# Fitting a Minibinder to a Pentapeptide Repeat Protein

A surface that mixes charged and nonpolar groups poses a double problem: a binder must cover the greasy atoms without burying charges that lack partners. The site considered here, on a bacterial pentapeptide repeat-containing protein, combined an acidic and partly hydrophobic helical stretch with loops carrying arginines. The binder was a 69-residue helical miniprotein.

Target sequence: MDQADFLDDPIFHHLRNNNVEKFSQEMMRRGKVVLEGANFRGVDFQAFPLDTLFLKACYLRDANLRGCDIRHWDLEGSSIHHARIGGTYFPDDVEPDELMMSHTLGTRIRARLNHRVVVGATRKKPAEGA

Starting binder: SVEDELRRIFREEYGFDEDEADQLVAIFKRILDETGDEEEAIRKLRMIASFAKKRGLSAAEMEDRFPDD

Folding the sequences together gives this model.
Amino acid sequence: MDQADFLDDPIFHHLRNNNVEKFSQEMMRRGKVVLEGANFRGVDFQAFPLDTLFLKACYLRDANLRGCDIRHWDLEGSSIHHARIGGTYFPDDVEPDELMMSHTLGTRIRARLNHRVVVGATRKKPAEGA
Amino acid sequence: SVEDELRRIFREEYGFDEDEADQLVAIFKRILDETGDEEEAIRKLRMIASFAKKRGLSAAEMEDRFPDD
Repeated sequence: MDQADFLDDPIFHHLRNNNVEKFSQEMMRRGKVVLEGANFRGVDFQAFPLDTLFLKACYLRDANLRGCDIRHWDLEGSSIHHARIGGTYFPDDVEPDELMMSHTLGTRIRARLNHRVVVGATRKKPAEGA
Repeated sequence: SVEDELRRIFREEYGFDEDEADQLVAIFKRILDETGDEEEAIRKLRMIASFAKKRGLSAAEMEDRFPDD
């Protein structure tokens, strides 16, 4: 059980509770929201507007990411095991074989960095404003 | 046996040493226990082996990539 993945942030709760209306209202108030290390197992992202939501190092097992544009997310250390990823736009710094390994076997993704020094190192995404 | 054939494949086709081949067979056994499907476990294990060789990762470095939970 990943205890660090239960956040007090209302956005986290609205995502886990599939509450698109409350999510949208809170995002309008806050603009940009970054959630790190959260457990989104089984969460359906497909209906949510994701352009100003940024995830970092999150657990995405069984999540529905079909058709989602997540090119602005930081997937270093994330797992997408059994996630629905048909038509998903992934960040450019993640190699296709990393995605395949993570999807098929649940491995944690390592973005394009020297893998021998990845501990404590996270490659910043390119600046991609909405 | 399937295990002996896998050890031979890892050494001869992928170039792993004997200790690494043993580690990969141990991973195979766990995948087989979880899936109950020998063909699927073999496919997944070959995927691991190919990825590790492409990236220059040891069997131990591959194991570190699996979540603790």

All structures and binding effects described here, however plausible, were computed and not measured. Each trial mutated the working design, meaning the best binder so far, and was compared with it.

## Trial 1

Binder Leu57 was changed to Tyr and Arg65 to Thr. Leu57, in a loop, had no steady target contact. Arg65, in helix 4, formed a salt bridge with the target's Glu98, packed against Thr107 and Arg110, and shared a backbone hydrogen bond with Arg108.

The pair appeared to impair predicted binding and was dropped. No reliable pose emerged. Threonine is short and uncharged, so it could not have kept the salt bridge, although Tyr57 may also have contributed.

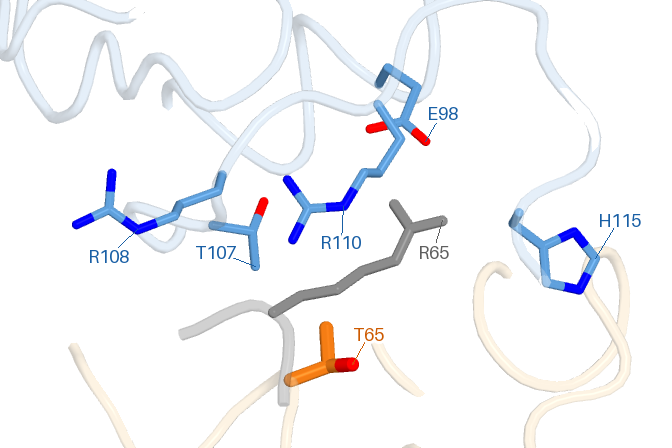
Arg65 to Thr overlaid on the earlier pose, with the old side chain gray, the new one orange, and target residues including Glu98, Thr107 and Arg110 blue. Dashes in these pictures mark polar contacts in a single prediction; the description keeps to bonds found in a majority of the models.

## Trial 2

Gly56 to Leu and Leu57 to Phe altered neighboring loop residues, neither in steady contact with the target.

With these mutations, the binder was expected to bind far less tightly, and they were discarded. Its placement became uncertain. Lost contacts offer no explanation, but glycine allows backbone angles that leucine disfavors, so the loop may have been strained.

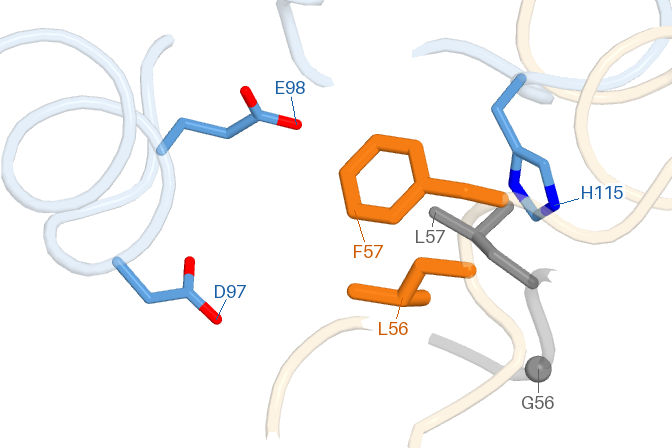
Gly56 to Leu and Leu57 to Phe overlaid on the earlier pose, near target Asp97, Glu98 and His115.

## Trial 3

Arg65 to Tyr was tested alone, replacing the binder's salt-bridge partner for the target's Glu98.

Predicted affinity diminished, and arginine stayed. The variant could not be positioned with confidence. Tyrosine offers packing surface but no positive charge, which suggested that bulk alone was insufficient here.

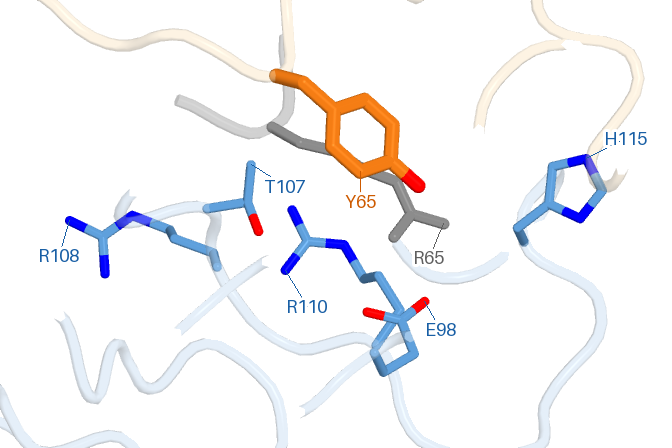
Arg65 to Tyr overlaid on the earlier pose, beside target Glu98, Thr107, Arg108 and Arg110.

## Trial 4

Ile48 to Met and Arg55 to Met in helix 3 accompanied Glu61 to Tyr in helix 4. Ile48 had rested against the target's Leu105, Arg55 had formed salt bridges with Asp97 and Glu98, and Glu61 had no steady contact.

The combination greatly destabilized the modelled complex and was rejected. No dependable interface remained to inspect. Removing a cation from beside two carboxylates was a plausible cause, though it was not tested alone.

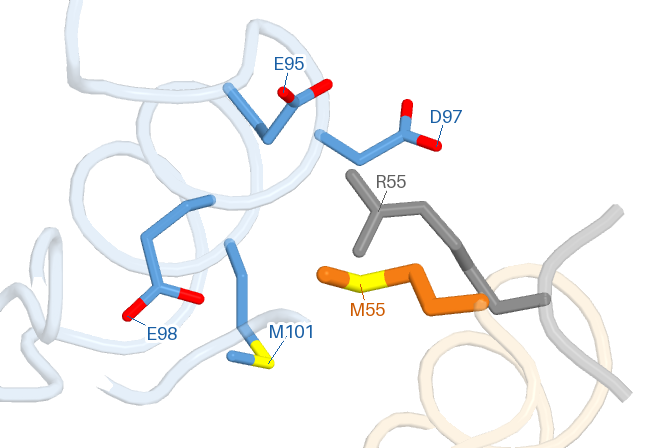
Arg55 to Met, with target Glu95, Asp97, Glu98 and Met101.

## Trial 5

Arg55 to His was combined with Arg65 to Tyr. Both arginines had paired with the target's Glu98, and Arg55 also with Asp97.

The binder's predicted grip was greatly loosened, so neither mutation was kept. The pose was again unresolved. The loss exceeded that from Tyr65 alone, probably because histidine, short and mostly neutral, served the acidic patch poorly.

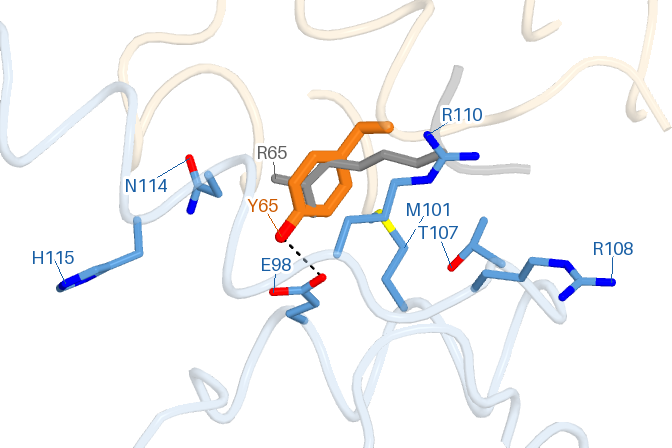
Arg65 to Tyr among target residues including Glu98, Met101, Thr107 and Arg110.

## Trial 6

Val2 to Leu lengthened a side chain in helix 1 that had no steady contact with the target.

Predicted binding held about steady, and the working design retained valine. Leu2 also stayed clear of the target, consistent with a conservative change away from the interface.

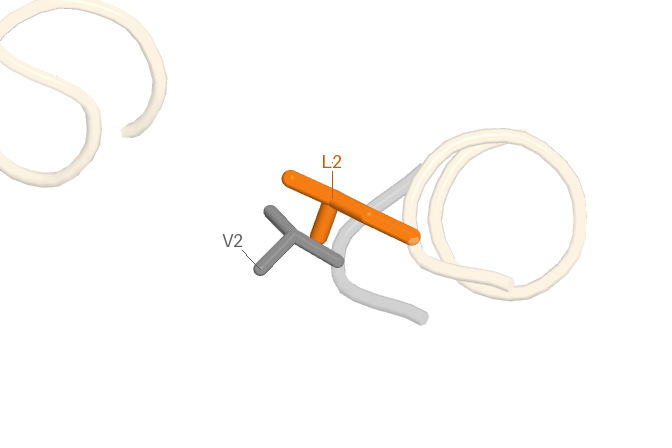
Val2 to Leu, with no target residue close enough to be drawn.

## Trial 7

The mutations were Leu57 to Ile, Arg65 to Lys and Phe66 to Trp. Leu57 lacked steady contacts, Arg65 paired with the target's Glu98, and Phe66, in the final loop, lay against Leu105 and Thr107.

Together they appeared to impair predicted binding severely and were set aside. No trustworthy arrangement was found. Lysine preserves charge but lacks arginine's broad guanidinium group, while tryptophan may have been too large; these effects could not be separated.

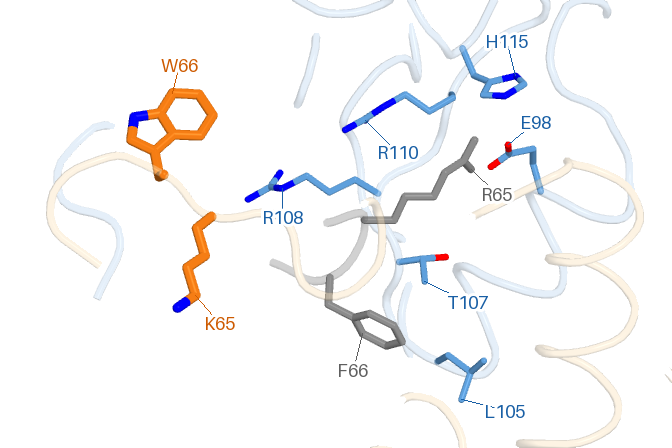
Arg65 to Lys and Phe66 to Trp overlaid on the earlier pose, near target Glu98, Leu105, Thr107 and Arg110.

## Trial 8

Met47 to Leu and Lys54 to His both fell in helix 3. Met47 had touched the target's Thr104, and Lys54 had formed a salt bridge with Asp97.

With this pair, the binder was expected to bind less tightly, and the working design stood. The binding geometry was unclear. Histidine probably gave up the ion pair, and branched leucine may have fitted less readily than flexible methionine.

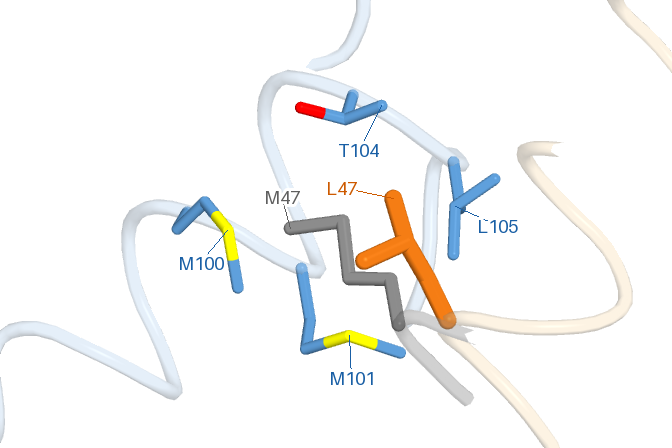
Met47 to Leu, facing target Met100, Met101, Thr104 and Leu105.

## Trial 9

Three loop residues changed: Leu57 to Asn, Phe66 to Gln and Asp69 to Glu. Leu57 had no steady partner, Phe66 covered the target's Leu105 and Thr107, and Asp69 only grazed Met1 and Asp2.

Predicted affinity fell sharply, and none was adopted. The binder found no convincing position. Replacing two hydrophobic side chains with amides could have weakened both the interface and the binder's own packing.

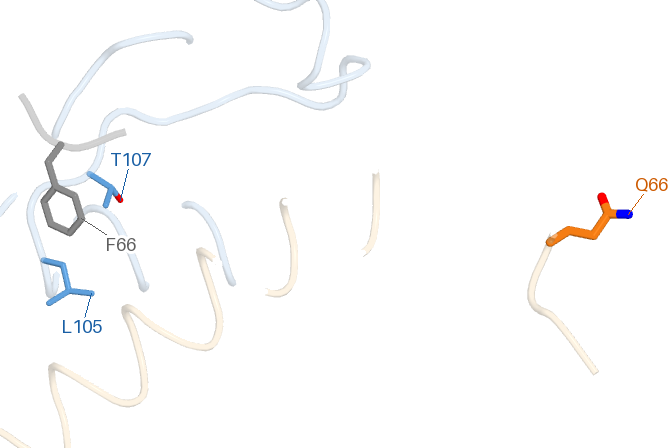
Phe66 to Gln overlaid on the earlier pose, beside target Leu105 and Thr107.

## Trial 10

Arg55 to Lys exchanged one cation for another. The arginine had formed salt bridges with the target's Asp97 and Glu98 and had also packed against Glu98.

The mutation stabilized the modelled complex and entered the working design. Lys55 kept the bridge to Asp97 and paired with Glu95 in place of Glu98. This may have distributed the binder's charges better, since its Arg65 already served Glu98.

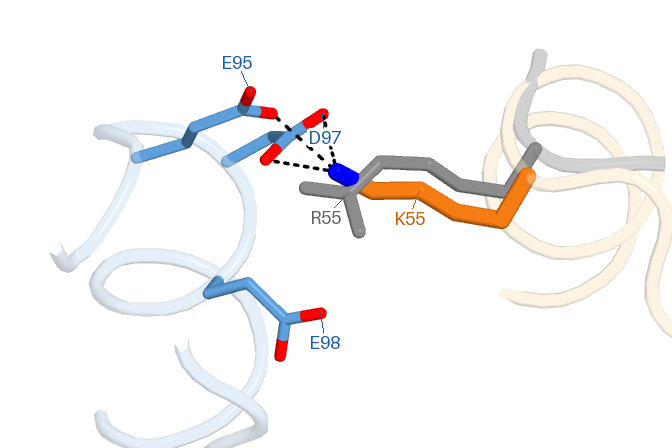
Arg55 to Lys, with target Glu95, Asp97 and Glu98.

## Trial 11

Arg65 to Ile, Pro67 to Ala and Asp68 to Glu reshaped the binder's tail. Arg65 had paired with the target's Glu98 but also lay near the like charge of Arg110. Pro67 had rested on Arg108, which Asp68 only brushed.

The predicted grip was loosened, and the set was dropped. Ile65 kept the packing and backbone hydrogen bond of its predecessor, Ala67 hydrogen-bonded to the target's Arg108, and Glu68 met Tyr59 and formed a salt bridge with Arg61. However, the Glu98 bridge vanished and the binder shifted, parting its Met47 from Thr104 and its Phe66 from Leu105. These losses apparently outweighed the new contacts and the relief of repulsion.

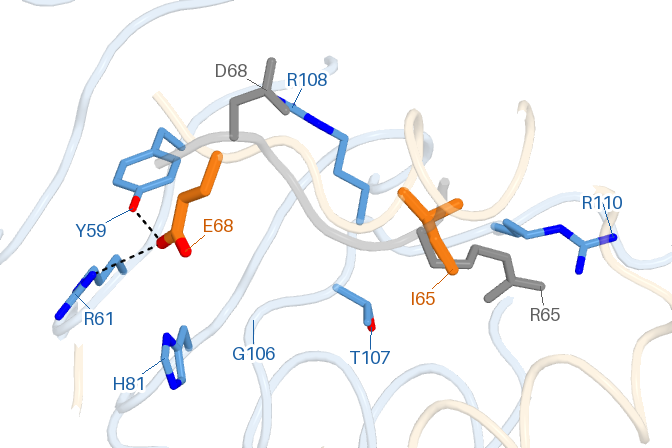
Arg65 to Ile and Asp68 to Glu, with target residues including Tyr59, Arg61, Arg108 and Arg110.

## Trial 12

Phe51 to His was joined by Leu57 to Phe and Met62 to Phe. Phe51, in helix 3, had lain across the target's Asp97, Glu98 and Met101. Leu57 had no steady contact, and Met62, in helix 4, skimmed Met101 and Thr107.

Predicted binding deteriorated greatly, and all three were discarded. No pose could be trusted. A smaller, more polar ring at position 51 may have covered Met101 poorly, or the added phenylalanines may have crowded the binder.

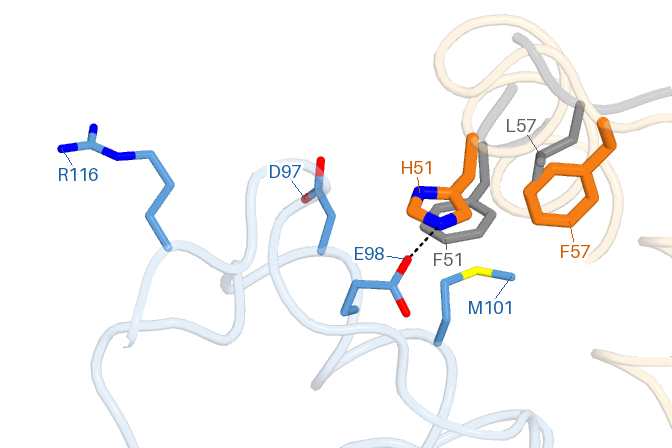
Phe51 to His and Leu57 to Phe, near target Asp97, Glu98, Met101 and Arg116.

## Trial 13

Lys55 to Leu, Leu57 to Ile and Arg65 to Phe were made together. Lys55 had paired with the target's Glu95 and Asp97, and Arg65 with Glu98; Leu57 had no steady partner.

The mutations appeared to impair predicted binding severely and were not kept. The interface was poorly defined. Hydrophobic replacements for both cations probably left the acidic patch short of countercharges.

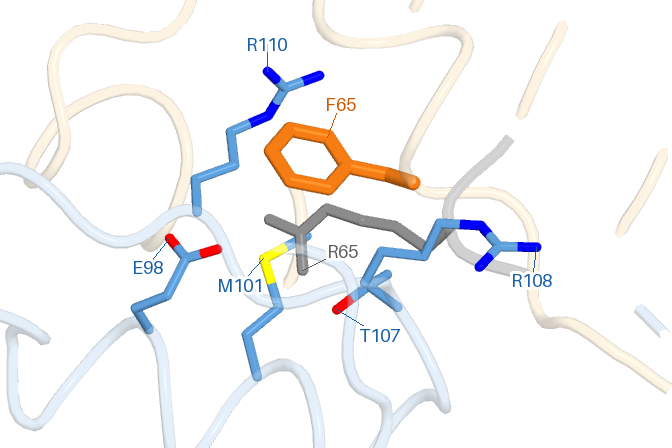
Arg65 to Phe, with target residues including Glu98, Met101, Thr107 and Arg110.

## Trial 14

Ile27 to Leu, in helix 2, accompanied Lys44 to Gly and Ile48 to Val in helix 3. Ile27 had no steady target contact, whereas Lys44 and Ile48 both pressed against the target's Leu105.

With these mutations, the binder was expected to bind more tightly, and all three were carried forward. Leu27 remained out of contact, and Gly44 and Val48 only grazed Leu105. Elsewhere, binder Glu34 gained packing with the target's His81 and Met62 with Met101, while Pro67 drew away from Arg108. Smaller side chains may have let the binder settle more favorably, but no single mutation could be credited.

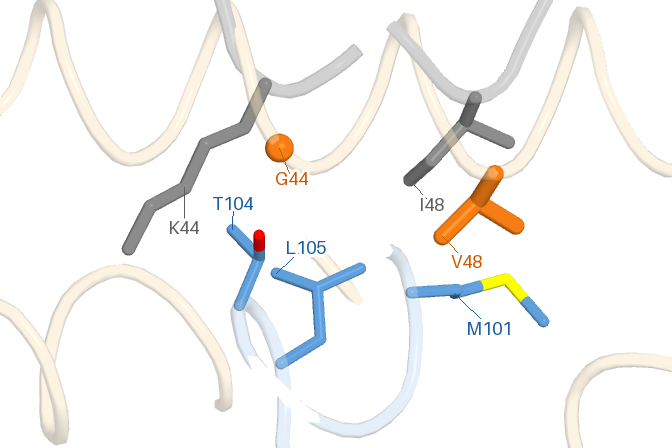
Lys44 to Gly and Ile48 to Val, facing target Met101, Thr104 and Leu105.

## Trial 15

Phe10 to Leu, in helix 1, was paired with Pro67 to Ile in the final loop. Phe10 had no steady contact, and Pro67 now only brushed the target's Gly106 and Arg108.

Predicted affinity improved, and both joined the working design. Ile67 packed against the target's Tyr59 and Arg108, whose ring and aliphatic stem suit a branched hydrocarbon. That was the likelier source of the gain, although Leu10, still out of contact, might have acted through the fold.

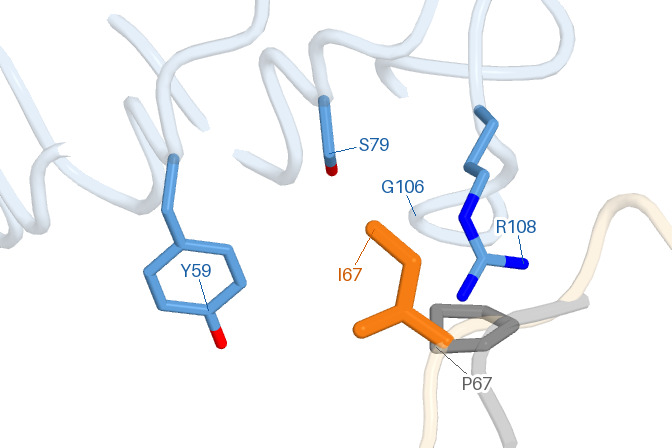
Pro67 to Ile, with target Tyr59, Ser79, Gly106 and Arg108.

## Trial 16

Arg65 to Lys, Phe66 to Leu and Ile67 to Asp changed consecutive residues. Arg65 had paired with the target's Glu98, Phe66 had covered Leu105 and Thr107, and Ile67 had contacted Tyr59 and Arg108.

The set strongly destabilized the modelled complex and was rejected. No clear binding mode survived. Aspartate might in principle pair with Arg108, but the combined loss of packing surface probably mattered more.

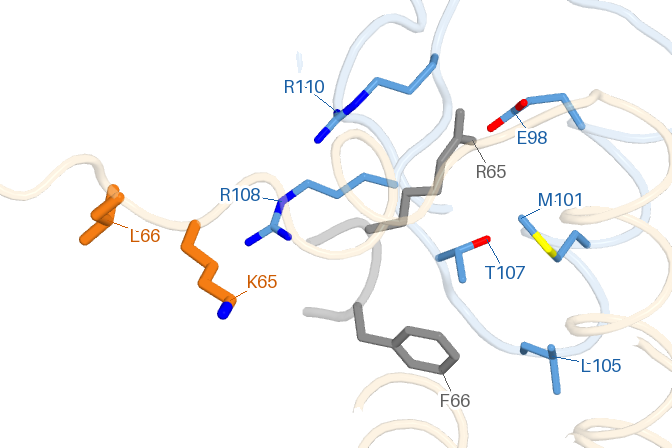
Arg65 to Lys and Phe66 to Leu overlaid on the earlier pose, near target Glu98, Leu105, Thr107 and Arg110.

## Trial 17

Arg65 to Tyr was tested alone in the current working design, where the arginine still paired with the target's Glu98 and contacted Thr107, Arg108 and Arg110.

The predicted grip was greatly loosened, and arginine remained. Tyr65 kept the packing and backbone hydrogen bond and added contact with the target's Met101, while binder Asp64 gained a hydrogen bond to Arg110. Yet the Glu98 bridge was gone, binder Glu34 lost Arg61 and His81, and Lys55 lost Asp97. Extra packing apparently could not replace these interactions.

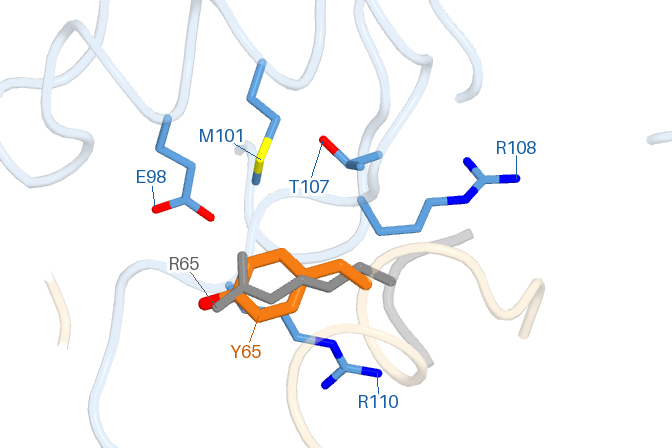
Arg65 to Tyr, with target Glu98, Met101, Thr107, Arg108 and Arg110.

## Trial 18

The mutations were Glu34 to Met, Met47 to Val and Phe51 to Met. Glu34, in helix 2, had formed a salt bridge with the target's Arg61 and touched His81. Met47 had spanned Met101, Thr104 and Leu105, and Phe51 had covered Asp97, Glu98 and Met101.

Predicted binding deteriorated greatly, and the working design was unchanged. Met34 only grazed the target's Leu105, Val47 kept only Met101, and Met51 lost Glu98. Binder Lys55 gained a bridge to Glu98, evidently too little to offset the lost ion pair and reduced coverage.

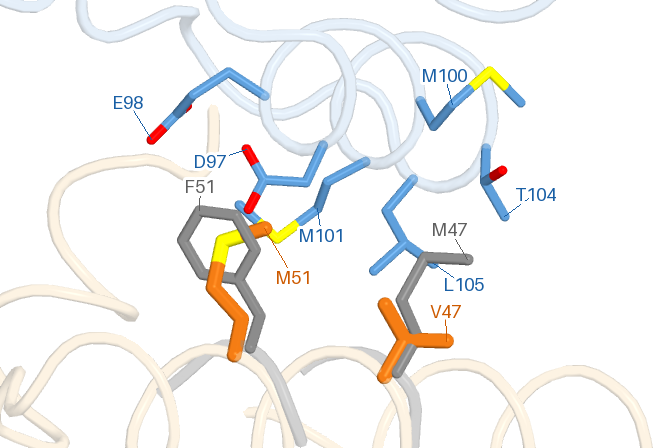
Met47 to Val and Phe51 to Met, with target residues including Asp97, Glu98, Met101 and Leu105.

## The final design

The best design came from trial 15 and carried Phe10 to Leu, Ile27 to Leu, Lys44 to Gly, Ile48 to Val, Arg55 to Lys and Pro67 to Ile. It was predicted to bind far better than the starting binder, through a confidently modelled interface.

Final binder: SVEDELRRILREEYGFDEDEADQLVALFKRILDETGDEEEAIRGLRMVASFAKKKGLSAAEMEDRFIDD

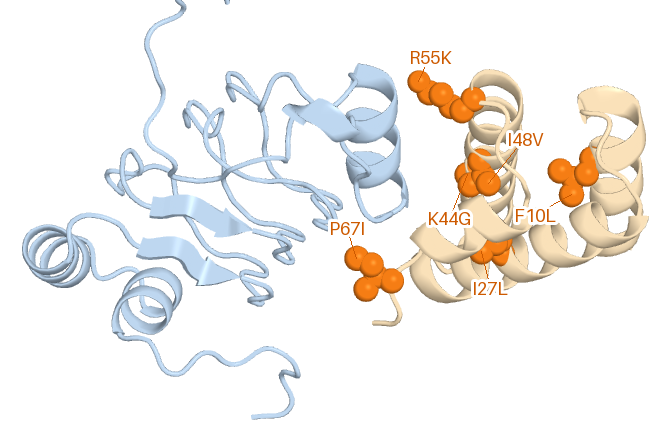
The final complex, with the target pale blue, the binder pale orange, and side chains that differ from the start shown as orange spheres.

## What the target wanted

The predictions favored cations facing the target's acidic patch: binder Lys54 at Asp97, Lys55 at Glu95 and Asp97, and Arg65 at Glu98. Every variant lacking Arg65 fared worse, although only tyrosine was tested alone. Across the site, binder Glu34 and Asp69 supplied carboxylates to the target's Arg61.

They also favored hydrophobic cover for the target's Met101, Thr104, Leu105 and Thr107, provided by binder Ile31, Met47, Phe51, Met62 and Phe66, with Ile67 against Tyr59 and Arg108. Small residues at binder positions 44 and 48 suited this arrangement, though they were tested only as part of a group.

The changes to avoid, by these predictions, were neutralizing the salt-bridging residues and, on the evidence of combined mutations, shrinking Met47 or replacing Phe51 or Phe66. Binder Gly56 and Leu57 also seemed best left alone, although their own roles were never isolated.